# Mutating a nanobody against an actinomycete plasmid activator

The nanobody covered a surface with two parts: a short helix carrying a phenylalanine and a glutamate, and a group of strands displaying a tryptophan, lysines and small polar side chains. That surface belonged to the plasmid replication, integration and excision activator from Actinomycetes, possibly represented here by a single domain.

Target sequence: MAIPHNFRVTFDEAFPHGCYMVGEVEQIKDFEASTASKPVFARDKATGEFVWQVTVVDCDPDARDKTVKIKVSSPVRPVPPAPLAGLPFIPVEFDGMTVTPWLNGQRIAYSVRAREMRAPRAAGKPSTASAGSAAGKDAA

Starting nanobody (VHH, 116 residues): QVQLVESGGGLVRTGGSLRLSCAASGSFSGITAMKWYRQAPGLQREWIATIKRSGKVDYASSVEGRFTGSRENEETVYLYLNNLEPEDTAVYYCEVRHDFESENYWGQGTQVTVSS

In silico complex, binder last:
Amino acid sequence: MAIPHNFRVTFDEAFPHGCYMVGEVEQIKDFEASTASKPVFARDKATGEFVWQVTVVDCDPDARDKTVKIKVSSPVRPVPPAPLAGLPFIPVEFDGMTVTPWLNGQRIAYSVRAREMRAPRAAGKPSTASAGSAAGKDAA
Amino acid sequence: QVQLVESGGGLVRTGGSLRLSCAASGSFSGITAMKWYRQAPGLQREWIATIKRSGKVDYASSVEGRFTGSRENEETVYLYLNNLEPEDTAVYYCEVRHDFESENYWGQGTQVTVSS
């Protein structure tokens, strides 16, 4: 039997209570190729895109690991959604998620990747780029 | 979790030699390169060598020709310090990163003191 090295998950399966971003989106360096004076940035081996890291706090009160680092493959730096009005929280969701289990000492840990970071889909968010072409569809 | 243990430091006279070792606790695939750094009091941490998974070693110009890195296996590397000078006095650290982890692991360091 061949067990897959990684497997796809949906955001709702991985974060049933949601999550919010903390800190900044970081660009990941290639550890082997980089030196202190000569950074080399990592690329996704399958796509050639840069690899970015987003740190999130899991909103599940029972989560054993309260923060999760998610690697995003993208040709450009992912742009965080706007914070909730008046609050220091940036709720985020991810598409194209995969997880890879690995042994960290005697504990199973998971490496989490995604193809896209986006705003939560709680309400429709039509583009506002053109005047008057459609009624607003978002629920406020 | 991965722990790094440096050893082999000590007090040595100018012109002397030491062998440092760095071992990662727990054997698991995914450690690629292991790097050596040093930090003298009041100075910034300085990269000195990268020992690649292949065994090839890149050196900082400040130590090239005097220091030799080698890899015993996936979890253990050495740094041979030859023709030591007082300017080599520092705490020597190793650093690794697991393929599946985004954070680096550092050892606590081993002190090298070179007396005139």
């Amino acid at each position: 039997m061949a067990i897959p090295h990684n497997f796809r998950v949906t955001f709702d399966e991985a974060f049933p209570h949601g999550c919010y971003m903390v800190g900044e989106v970081e660009q990941i360096k290639d550890f082997e190729a980089s030196t202190a004076s000569k950074p080399v940035f990592a690329r996704d081996k399958a796509t050639g895109e840069f690899v970015w890291q987003v740190t999130v706090v899991d909103c599940d009160p029972d989560a054993r690991d309260k923060t999760v680092k998610i690697k995003v493959s993208s040709p450009v730096r992912p742009v965080p959604p706007a914070p909730l009005a008046g609050l220091p929280f940036i709720p985020v969701e991810f598409d194209g998620m995969t997880v890879t289990p690995w042994l960290n000492g005697q504990r199973i840990a998971y490496s989490v990747r995604a193809r896209e970071m986006r705003a939560p889909r709680a309400a429709g968010k039509p583009s506002t780029a053109s005047a008057g072409s459609a009624a607003g569809k978002d629920a406020a | 979790q991965v722990q790094l243990v440096e050893s082999g430091g000590g007090l040595v006279r100018t012109g002397g030699s030491l062998r440092l070792s760095c071992a990662a606790s727990g054997s698991f695939s995914g450690i690629t390169a292991m790097k050596w750094y040093r930090q003298a009091p009041g100075l910034q941490r300085e990269w000195i060598a990268t020992i690649k998974r292949s065994g090839k070693v890149d050196y900082a110009s400040s130590v090239e020709g005097r220091f030799t890195g080698s890899r015993e296996n996936e979890e253990t590397v050495y740094l041979y310090l030859n023709n030591l000078e007082p300017e080599d006095t520092a705490v020597y650290y190793c650093e690794v990163r697991h393929d599946f982890e985004s954070e680096n692991y550092w050892g606590q360091g081993t002190q090298v003191t070179v007396s005139s």

All structures and binding outcomes here were computed, and none was tested experimentally. Numbering runs sequentially along each chain rather than following an antibody scheme, and residues belong to the nanobody unless marked as the target's.

In the starting model, CDR1, CDR2 and part of CDR3 gathered around target Phe31 and Glu32, while the middle of CDR3 lay against target Trp102. Each design was built on and compared with the reference, meaning the best design up to that point.

## Glu95Arg and Ser102Lys

Two CDR3 mutations, Glu95Arg and Ser102Lys, caused a large predicted loss. Glu95 had rested against target Phe31, and Ser102 had hydrogen-bonded to target Gln53. The new design could not be placed reliably, so its contacts were unknown. Long, positive side chains may have suited a surface bearing lysines poorly.

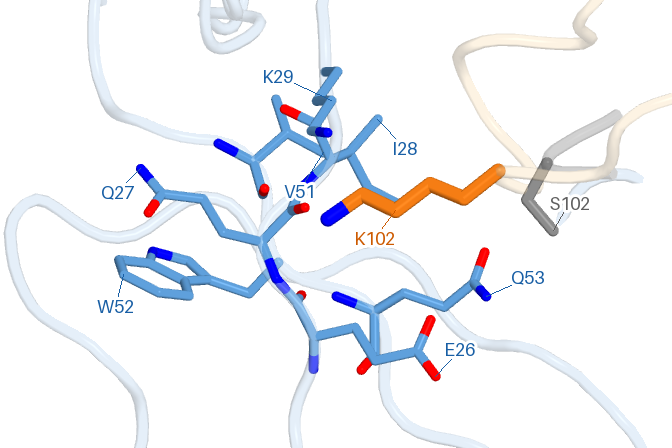
Ser102Lys overlaid on the reference pose near target Ile28, Lys29 and Gln53, with the old side chain gray, the new one orange and target residues blue. Only one of the repeated predictions is pictured each time, with dashes for its possible hydrogen bonds; the text counts only contacts that most of the models share.

## Ala33Gly and Phe100Tyr

Ala33Gly in CDR1 with Phe100Tyr in CDR3 was predicted to improve binding. Ala33 had packed against target Phe31 and Glu32, which glycine only grazed, and Thr50 now reached target Glu32. Tyr100 kept the phenylalanine's contacts with target Thr100, Trp102 and Ser111. Removing a methyl group may have let the helix settle differently, although the tyrosine could also have contributed. Both mutations entered the reference.

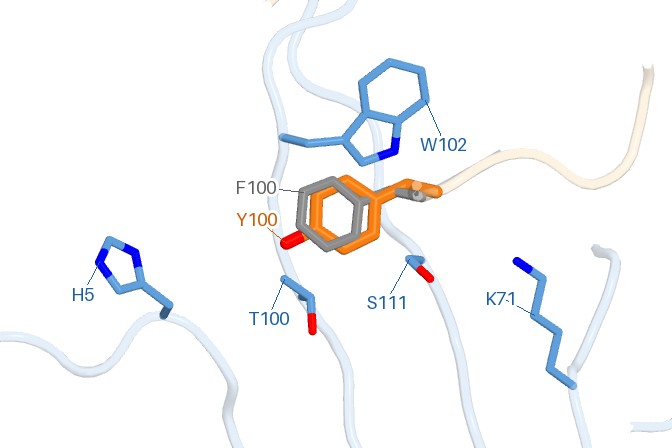
Phe100Tyr among target Thr100, Trp102 and Ser111.

## Glu95Asp and Glu101Asp

Predicted affinity was lower with Glu95Asp and Glu101Asp, which shortened two CDR3 acids. They still touched target Phe31 and Trp102, respectively, but Arg97 lost its hydrogen bond to the backbone of target Lys29. Aspartate keeps the charge while offering an aromatic ring less hydrocarbon, which may have mattered here.

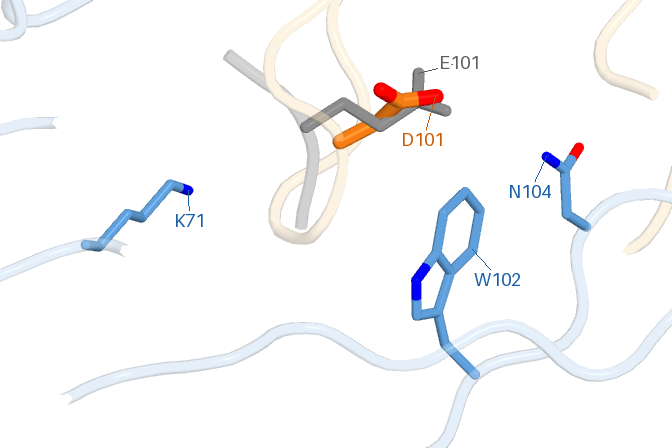
Glu101Asp beside target Lys71, Trp102 and Asn104.

## Thr32Asn and Arg97Asn

Thr32Asn in CDR1 and Arg97Asn in CDR3 left predicted affinity about the same. Position 32 stayed at the fringe of the target helix. Asn97 still met target Phe31 but lacked arginine's bond to the target Lys29 backbone, and Asn104 lost contact with target Phe31. Perhaps in compensation, Asp99 gained a salt bridge and a backbone hydrogen bond with target Lys71. The reference was retained.

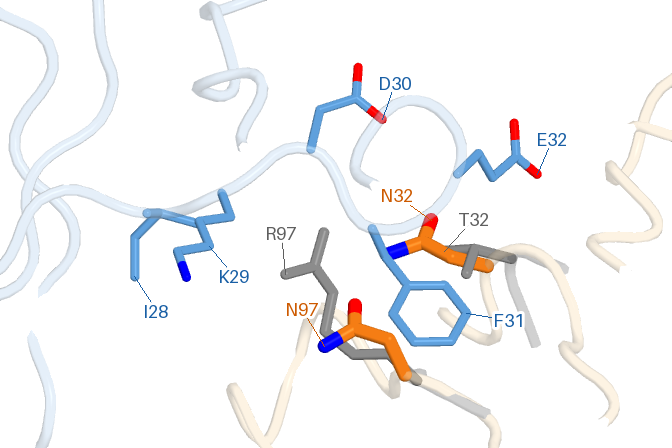
Arg97Asn and Thr32Asn near target Lys29, Phe31 and Glu32.

## Gly26Pro and Tyr100Leu

Combining Gly26Pro in CDR1 with Tyr100Leu made little predicted difference. Proline, like glycine, only brushed target Gly105. Leu100 preserved the packing on target Thr100 and Trp102, while the contact with target Ser111 became a backbone hydrogen bond. An aromatic ring therefore seemed dispensable at position 100, though neither mutation was kept.

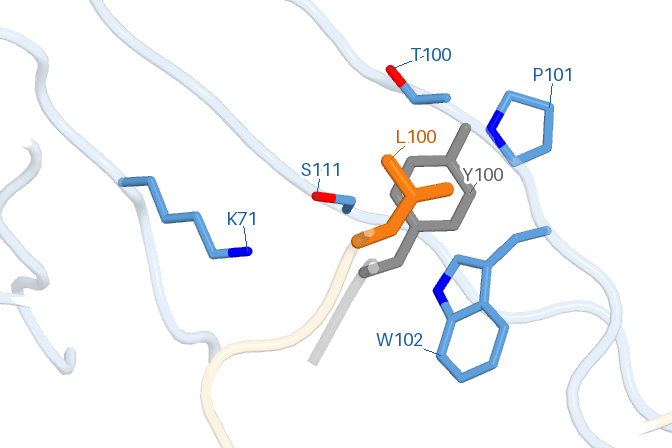
Tyr100Leu alongside target Thr100, Trp102 and Ser111.

## Arg97Asp and Tyr100Ser

The pair Arg97Asp and Tyr100Ser was predicted to impair binding. Asp97 remained against target Phe31 without bonding to target Lys29. Ser100 touched target Trp102 but no longer reached target Thr100 or Ser111, and framework Trp47 lost target Thr35. Asp99 gained a backbone hydrogen bond to target Lys71, yet serine was probably too small to cover what tyrosine or leucine had.

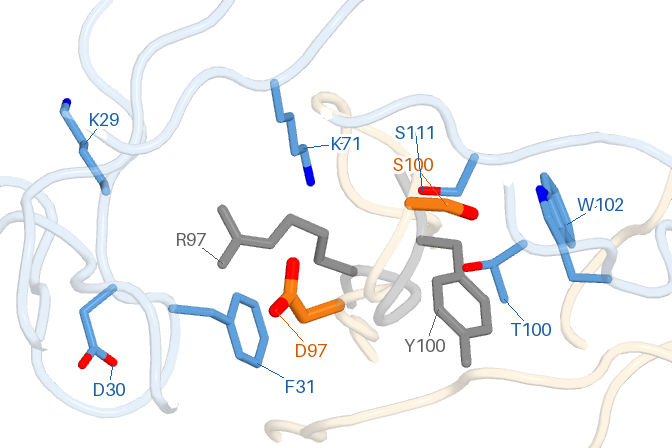
Tyr100Ser and Arg97Asp with target Lys29, Phe31, Thr100, Trp102 and Ser111.

## Glu95Asp and Glu101Trp

Glu95Asp, this time with Glu101Trp, gave a predicted loss. The two glutamates had lain against target Phe31 and Trp102, and no dependable pose emerged after their replacement. Because Glu95Asp had already appeared in a losing design, the bulky tryptophan could not be blamed alone.

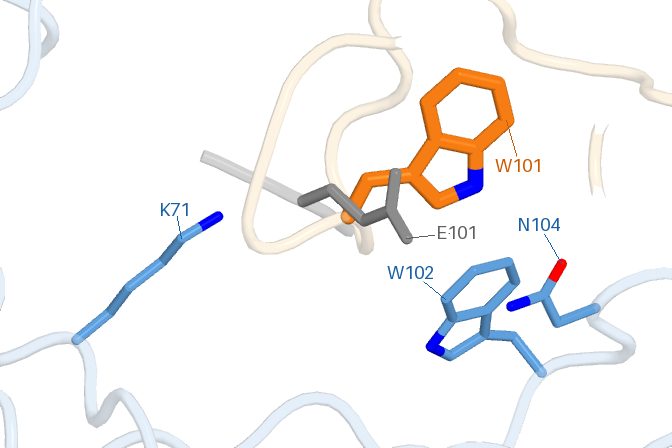
Glu101Trp next to target Lys71, Trp102 and Asn104.

## Lys35Leu and Tyr100Trp

With Lys35Leu in CDR1 and Tyr100Trp, predicted affinity was far lower. Lys35 had packed on target Phe31 and hydrogen-bonded to the backbone of target Phe31 and Ser34, bonds that a leucine side chain cannot make. Tryptophan may also have been too large for tyrosine's place beside target Trp102. The pose was too uncertain to check either idea.

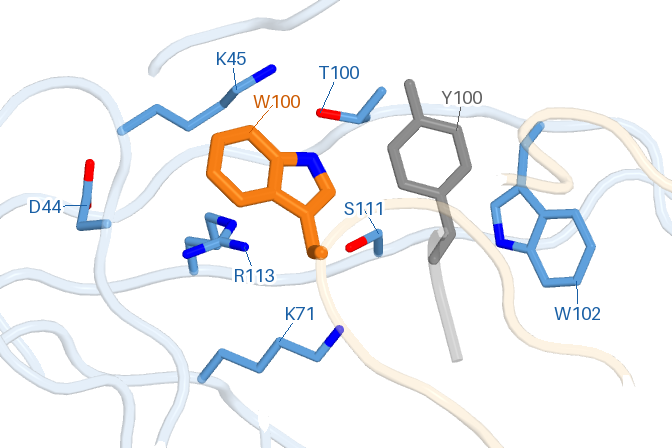
Tyr100Trp overlaid on the reference pose near target Thr100, Trp102 and Ser111.

## Met34Phe and Glu101Leu

Met34Phe in CDR1 together with Glu101Leu produced a large predicted gain. Met34 had scarcely reached target Phe31, and Phe34 made no consistent target contact, so any effect there was probably indirect. Leu101 kept the packing on target Trp102 and added a backbone hydrogen bond to target Lys69. A nonpolar side chain plausibly suited the indole ring better than a carboxylate had.

Elsewhere, Ser27 gained a hydrogen bond to target Asn104, and the Asp99 backbone bonded to target Lys71. The design came out ahead despite losing the Arg97 bond to target Lys29, the Glu103 salt bridge to target Lys69 and the Asn104 contact with target Phe31. It became the reference.

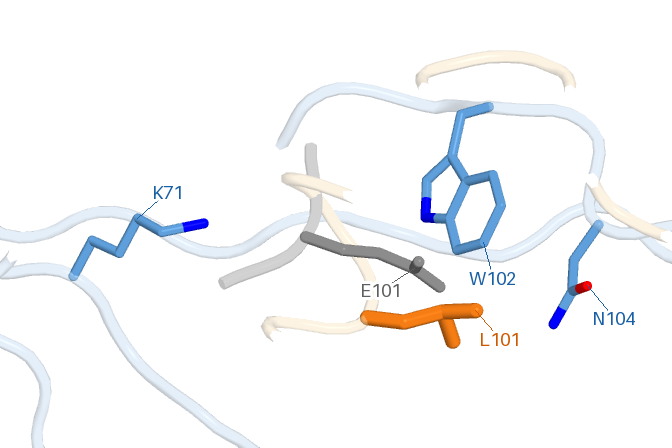
Glu101Leu with target Lys71, Trp102 and Asn104.

## Arg53Gly and Leu101Met

Arg53Gly in CDR2 and Leu101Met were predicted to impair binding severely. Gly53 preserved the backbone hydrogen bond to target Glu32. Met101 stayed on target Trp102, but its backbone bond moved from target Lys69 to Lys71. Tyr100 gained a bond to target His5, while Arg97 came close to the like-charged target Lys71.

Ser27 lost its bond to target Asn104, and the reference's contacts from Thr32 to target Phe31 and from the Gly33 backbone to target Glu32 disappeared. Two more flexible residues may have shifted the fit enough to loosen CDR1.

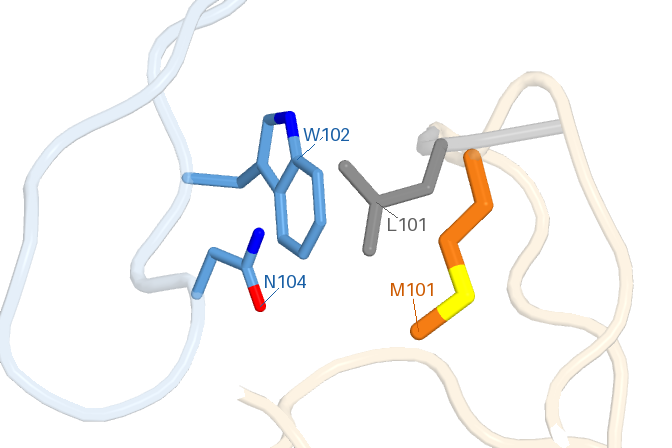
Leu101Met beside target Trp102 and Asn104.

## Arg53Asn and Arg97Ile

A large predicted loss followed Arg53Asn and Arg97Ile. Arg53 had bonded through its backbone to target Glu32, and Arg97 had packed on target Phe31. Their replacements yielded no trustworthy pose. Both substitutions at position 53 removed a positive charge near target Glu32, a possible shared cause, although neither was tried alone.

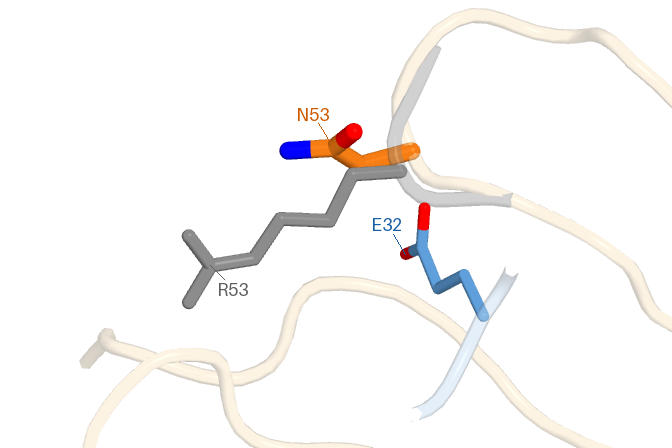
Arg53Asn overlaid on the reference pose near target Glu32.

## Leu101Val and Ser102Asp

Leu101Val with Ser102Asp lowered predicted affinity. Valine retained both the backbone bond to target Lys69 and the contact with target Trp102. Asp102 traded serine's hydrogen bond to target Gln53 for simple packing and formed a salt bridge with target Lys71. That charge pair apparently did not make up for the lost bond, the shorter side chain at 101, or both.

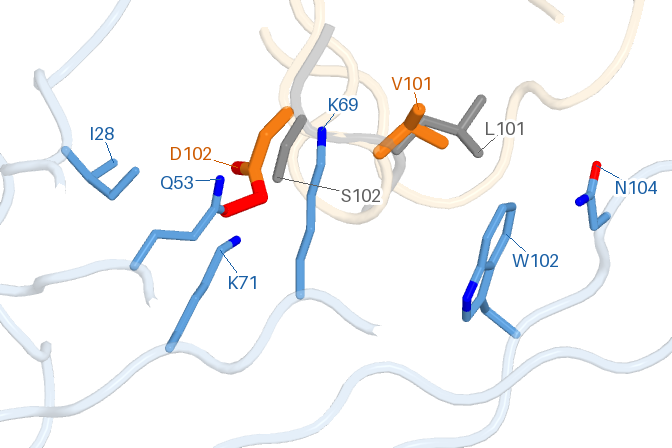
Ser102Asp and Leu101Val among target Gln53, Lys69, Lys71 and Trp102.

## Lys52Tyr and Glu95Met

Lys52Tyr in CDR2, paired with Glu95Met, was predicted to weaken binding. Position 52 still packed on target Glu32 and position 95 on target Phe31, so the contacts did not explain the drop. Losing lysine's positive charge beside the target glutamate was one possibility.

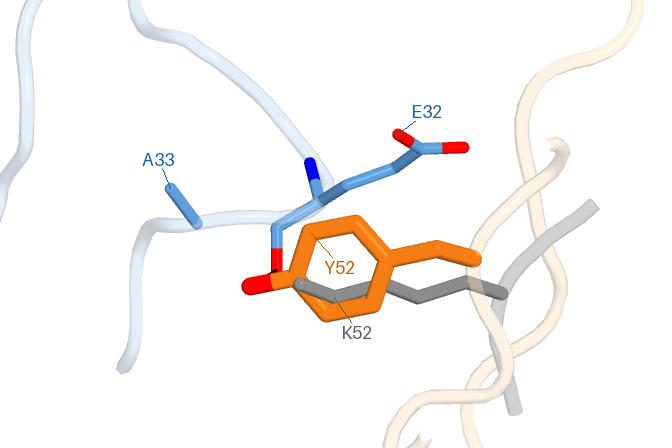
Lys52Tyr near target Glu32 and Ala33.

## Thr32Trp and Lys35Leu

Predicted affinity fell sharply with Thr32Trp and Lys35Leu. Both original residues had touched target Phe31, and the new complex could not be modelled with confidence. Leucine again removed the amine that had bonded to the target backbone, while tryptophan may have crowded the helix.

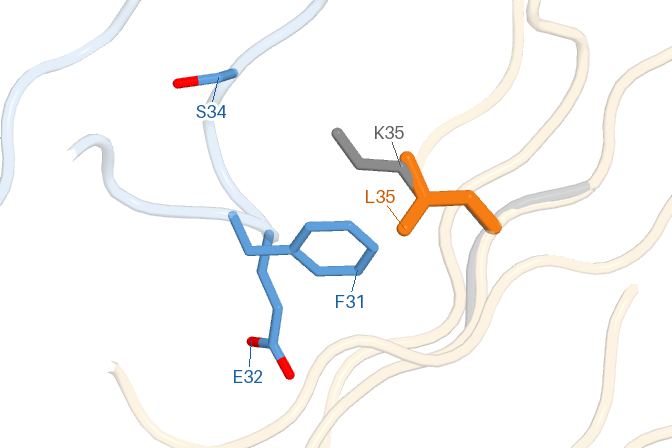
Lys35Leu overlaid on the reference pose beside target Phe31, Glu32 and Ser34.

## Gly33His and Lys35Trp

Gly33His and Lys35Trp brought a large predicted loss. In place of glycine's backbone bond, His33 hydrogen-bonded to target Glu32 and packed on it and target Phe31. Trp35 also met target Phe31 but lacked lysine's bonds to the target backbone. Thr32 and Glu95 lost target Phe31, and Thr50 lost target Glu32, suggesting that the larger rings had displaced their neighbors. Salt bridges from Asp99 to target Lys71 and from Glu103 to target Lys69 did not rescue the design.

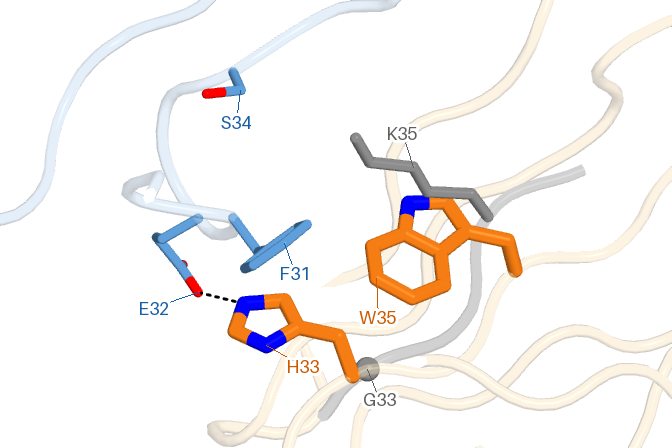
Lys35Trp and Gly33His with target Phe31, Glu32 and Ser34.

## Arg97Tyr and Asp99Glu

Predicted affinity was higher with the CDR3 mutations Arg97Tyr and Asp99Glu. Tyr97 packed on target Phe31 as arginine had, and Glu99 kept the backbone bond to target Lys71, while Thr32 slipped off target Phe31. The contacts alone did not account for the gain. Tyrosine may have offered the phenyl ring a better partner while removing a positive charge near target Lys71. Both mutations were carried into the reference.

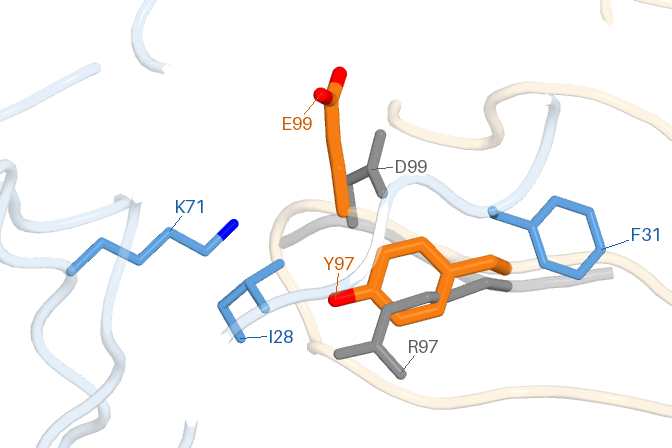
Arg97Tyr and Asp99Glu near target Ile28, Phe31 and Lys71.

## Gly30Asp and Gly33Ala

Gly30Asp and the reversion Gly33Ala, both in CDR1, gave a predicted loss. Position 30 had no stable target contact before or after. Ala33 packed on target Phe31 and Glu32 but lacked glycine's backbone bond to the latter, and a new salt bridge from Glu99 to target Arg113 did not compensate. Even a methyl group may have held the helix too far away, though Asp30 could also have altered the loop.

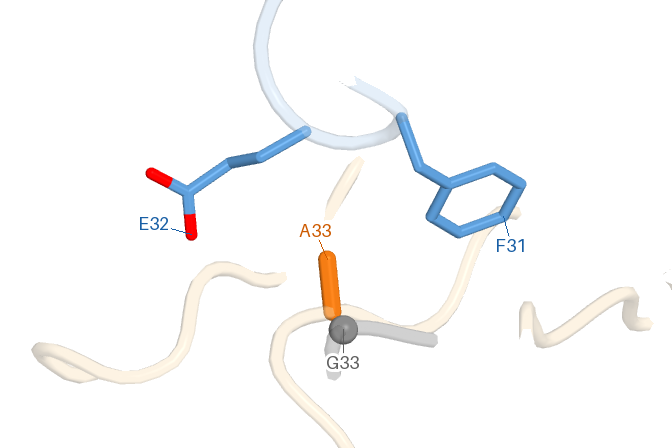
Gly33Ala against target Phe31 and Glu32.

## Ser27Glu and Gly33Arg

Ser27Glu with Gly33Arg was predicted to impair binding greatly. Ser27 had touched and hydrogen-bonded to target Asn104, and the Gly33 backbone had bonded to target Glu32. No reliable pose was found with the longer residues. Arginine might have been expected to complement the target glutamate, but position 33 probably had too little room.

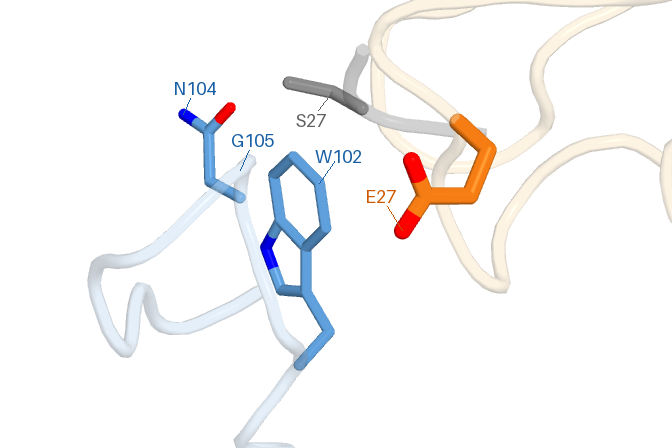
Ser27Glu overlaid on the reference pose near target Trp102, Asn104 and Gly105.

## The resulting nanobody

The best design carried Ala33Gly, Met34Phe, Arg97Tyr, Asp99Glu, Phe100Tyr and Glu101Leu. Its interface was modelled with confidence, and its predicted affinity was far higher than that of the starting nanobody.

Final sequence: QVQLVESGGGLVRTGGSLRLSCAASGSFSGITGFKWYRQAPGLQREWIATIKRSGKVDYASSVEGRFTGSRENEETVYLYLNNLEPEDTAVYYCEVYHEYLSENYWGQGTQVTVSS

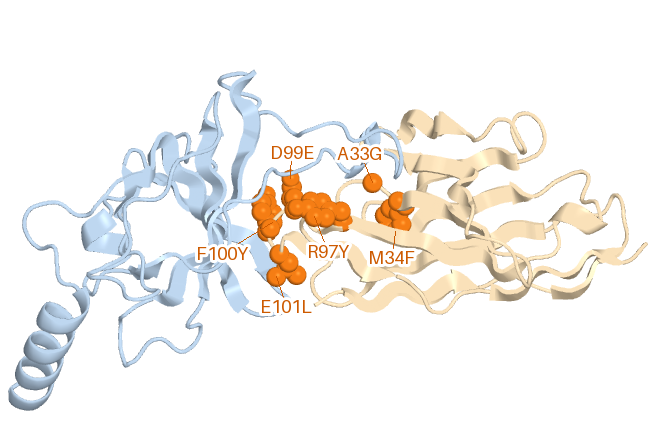
The whole final complex, with the target pale blue, the nanobody pale orange and side chains that differ from the start shown as orange spheres.

## What this target wanted from a binder

Since mutations came in pairs, the preferences at individual positions were inferences. At the target helix, the predictions favored Lys35 to bond with the backbone of target Phe31 and Ser34, with Glu95 and Tyr97 packed against the Phe31 ring. Around target Glu32, they favored glycine at 33 for a close backbone approach, contact from Thr50, and the positive Lys52 and Arg53.

On the strands, His98, Tyr100 and Leu101 covered target Trp102. Position 100 appeared to need moderate bulk, with tyrosine and leucine performing similarly, while leucine was favored at 101 over smaller, larger, more flexible or acidic residues. Backbone bonds from Glu99 and Leu101 held target Lys71 and Lys69. Small, neutral serines at 27 and 102 suited target Asn104 and Gln53.

The predictions argued against adding a side chain at 33, replacing Lys35, Arg53 or Glu95, and placing a charge at 102. New salt bridges appeared only in designs with unchanged or lower predicted affinity, so the models favored close packing and backbone hydrogen bonds over extra charge pairs.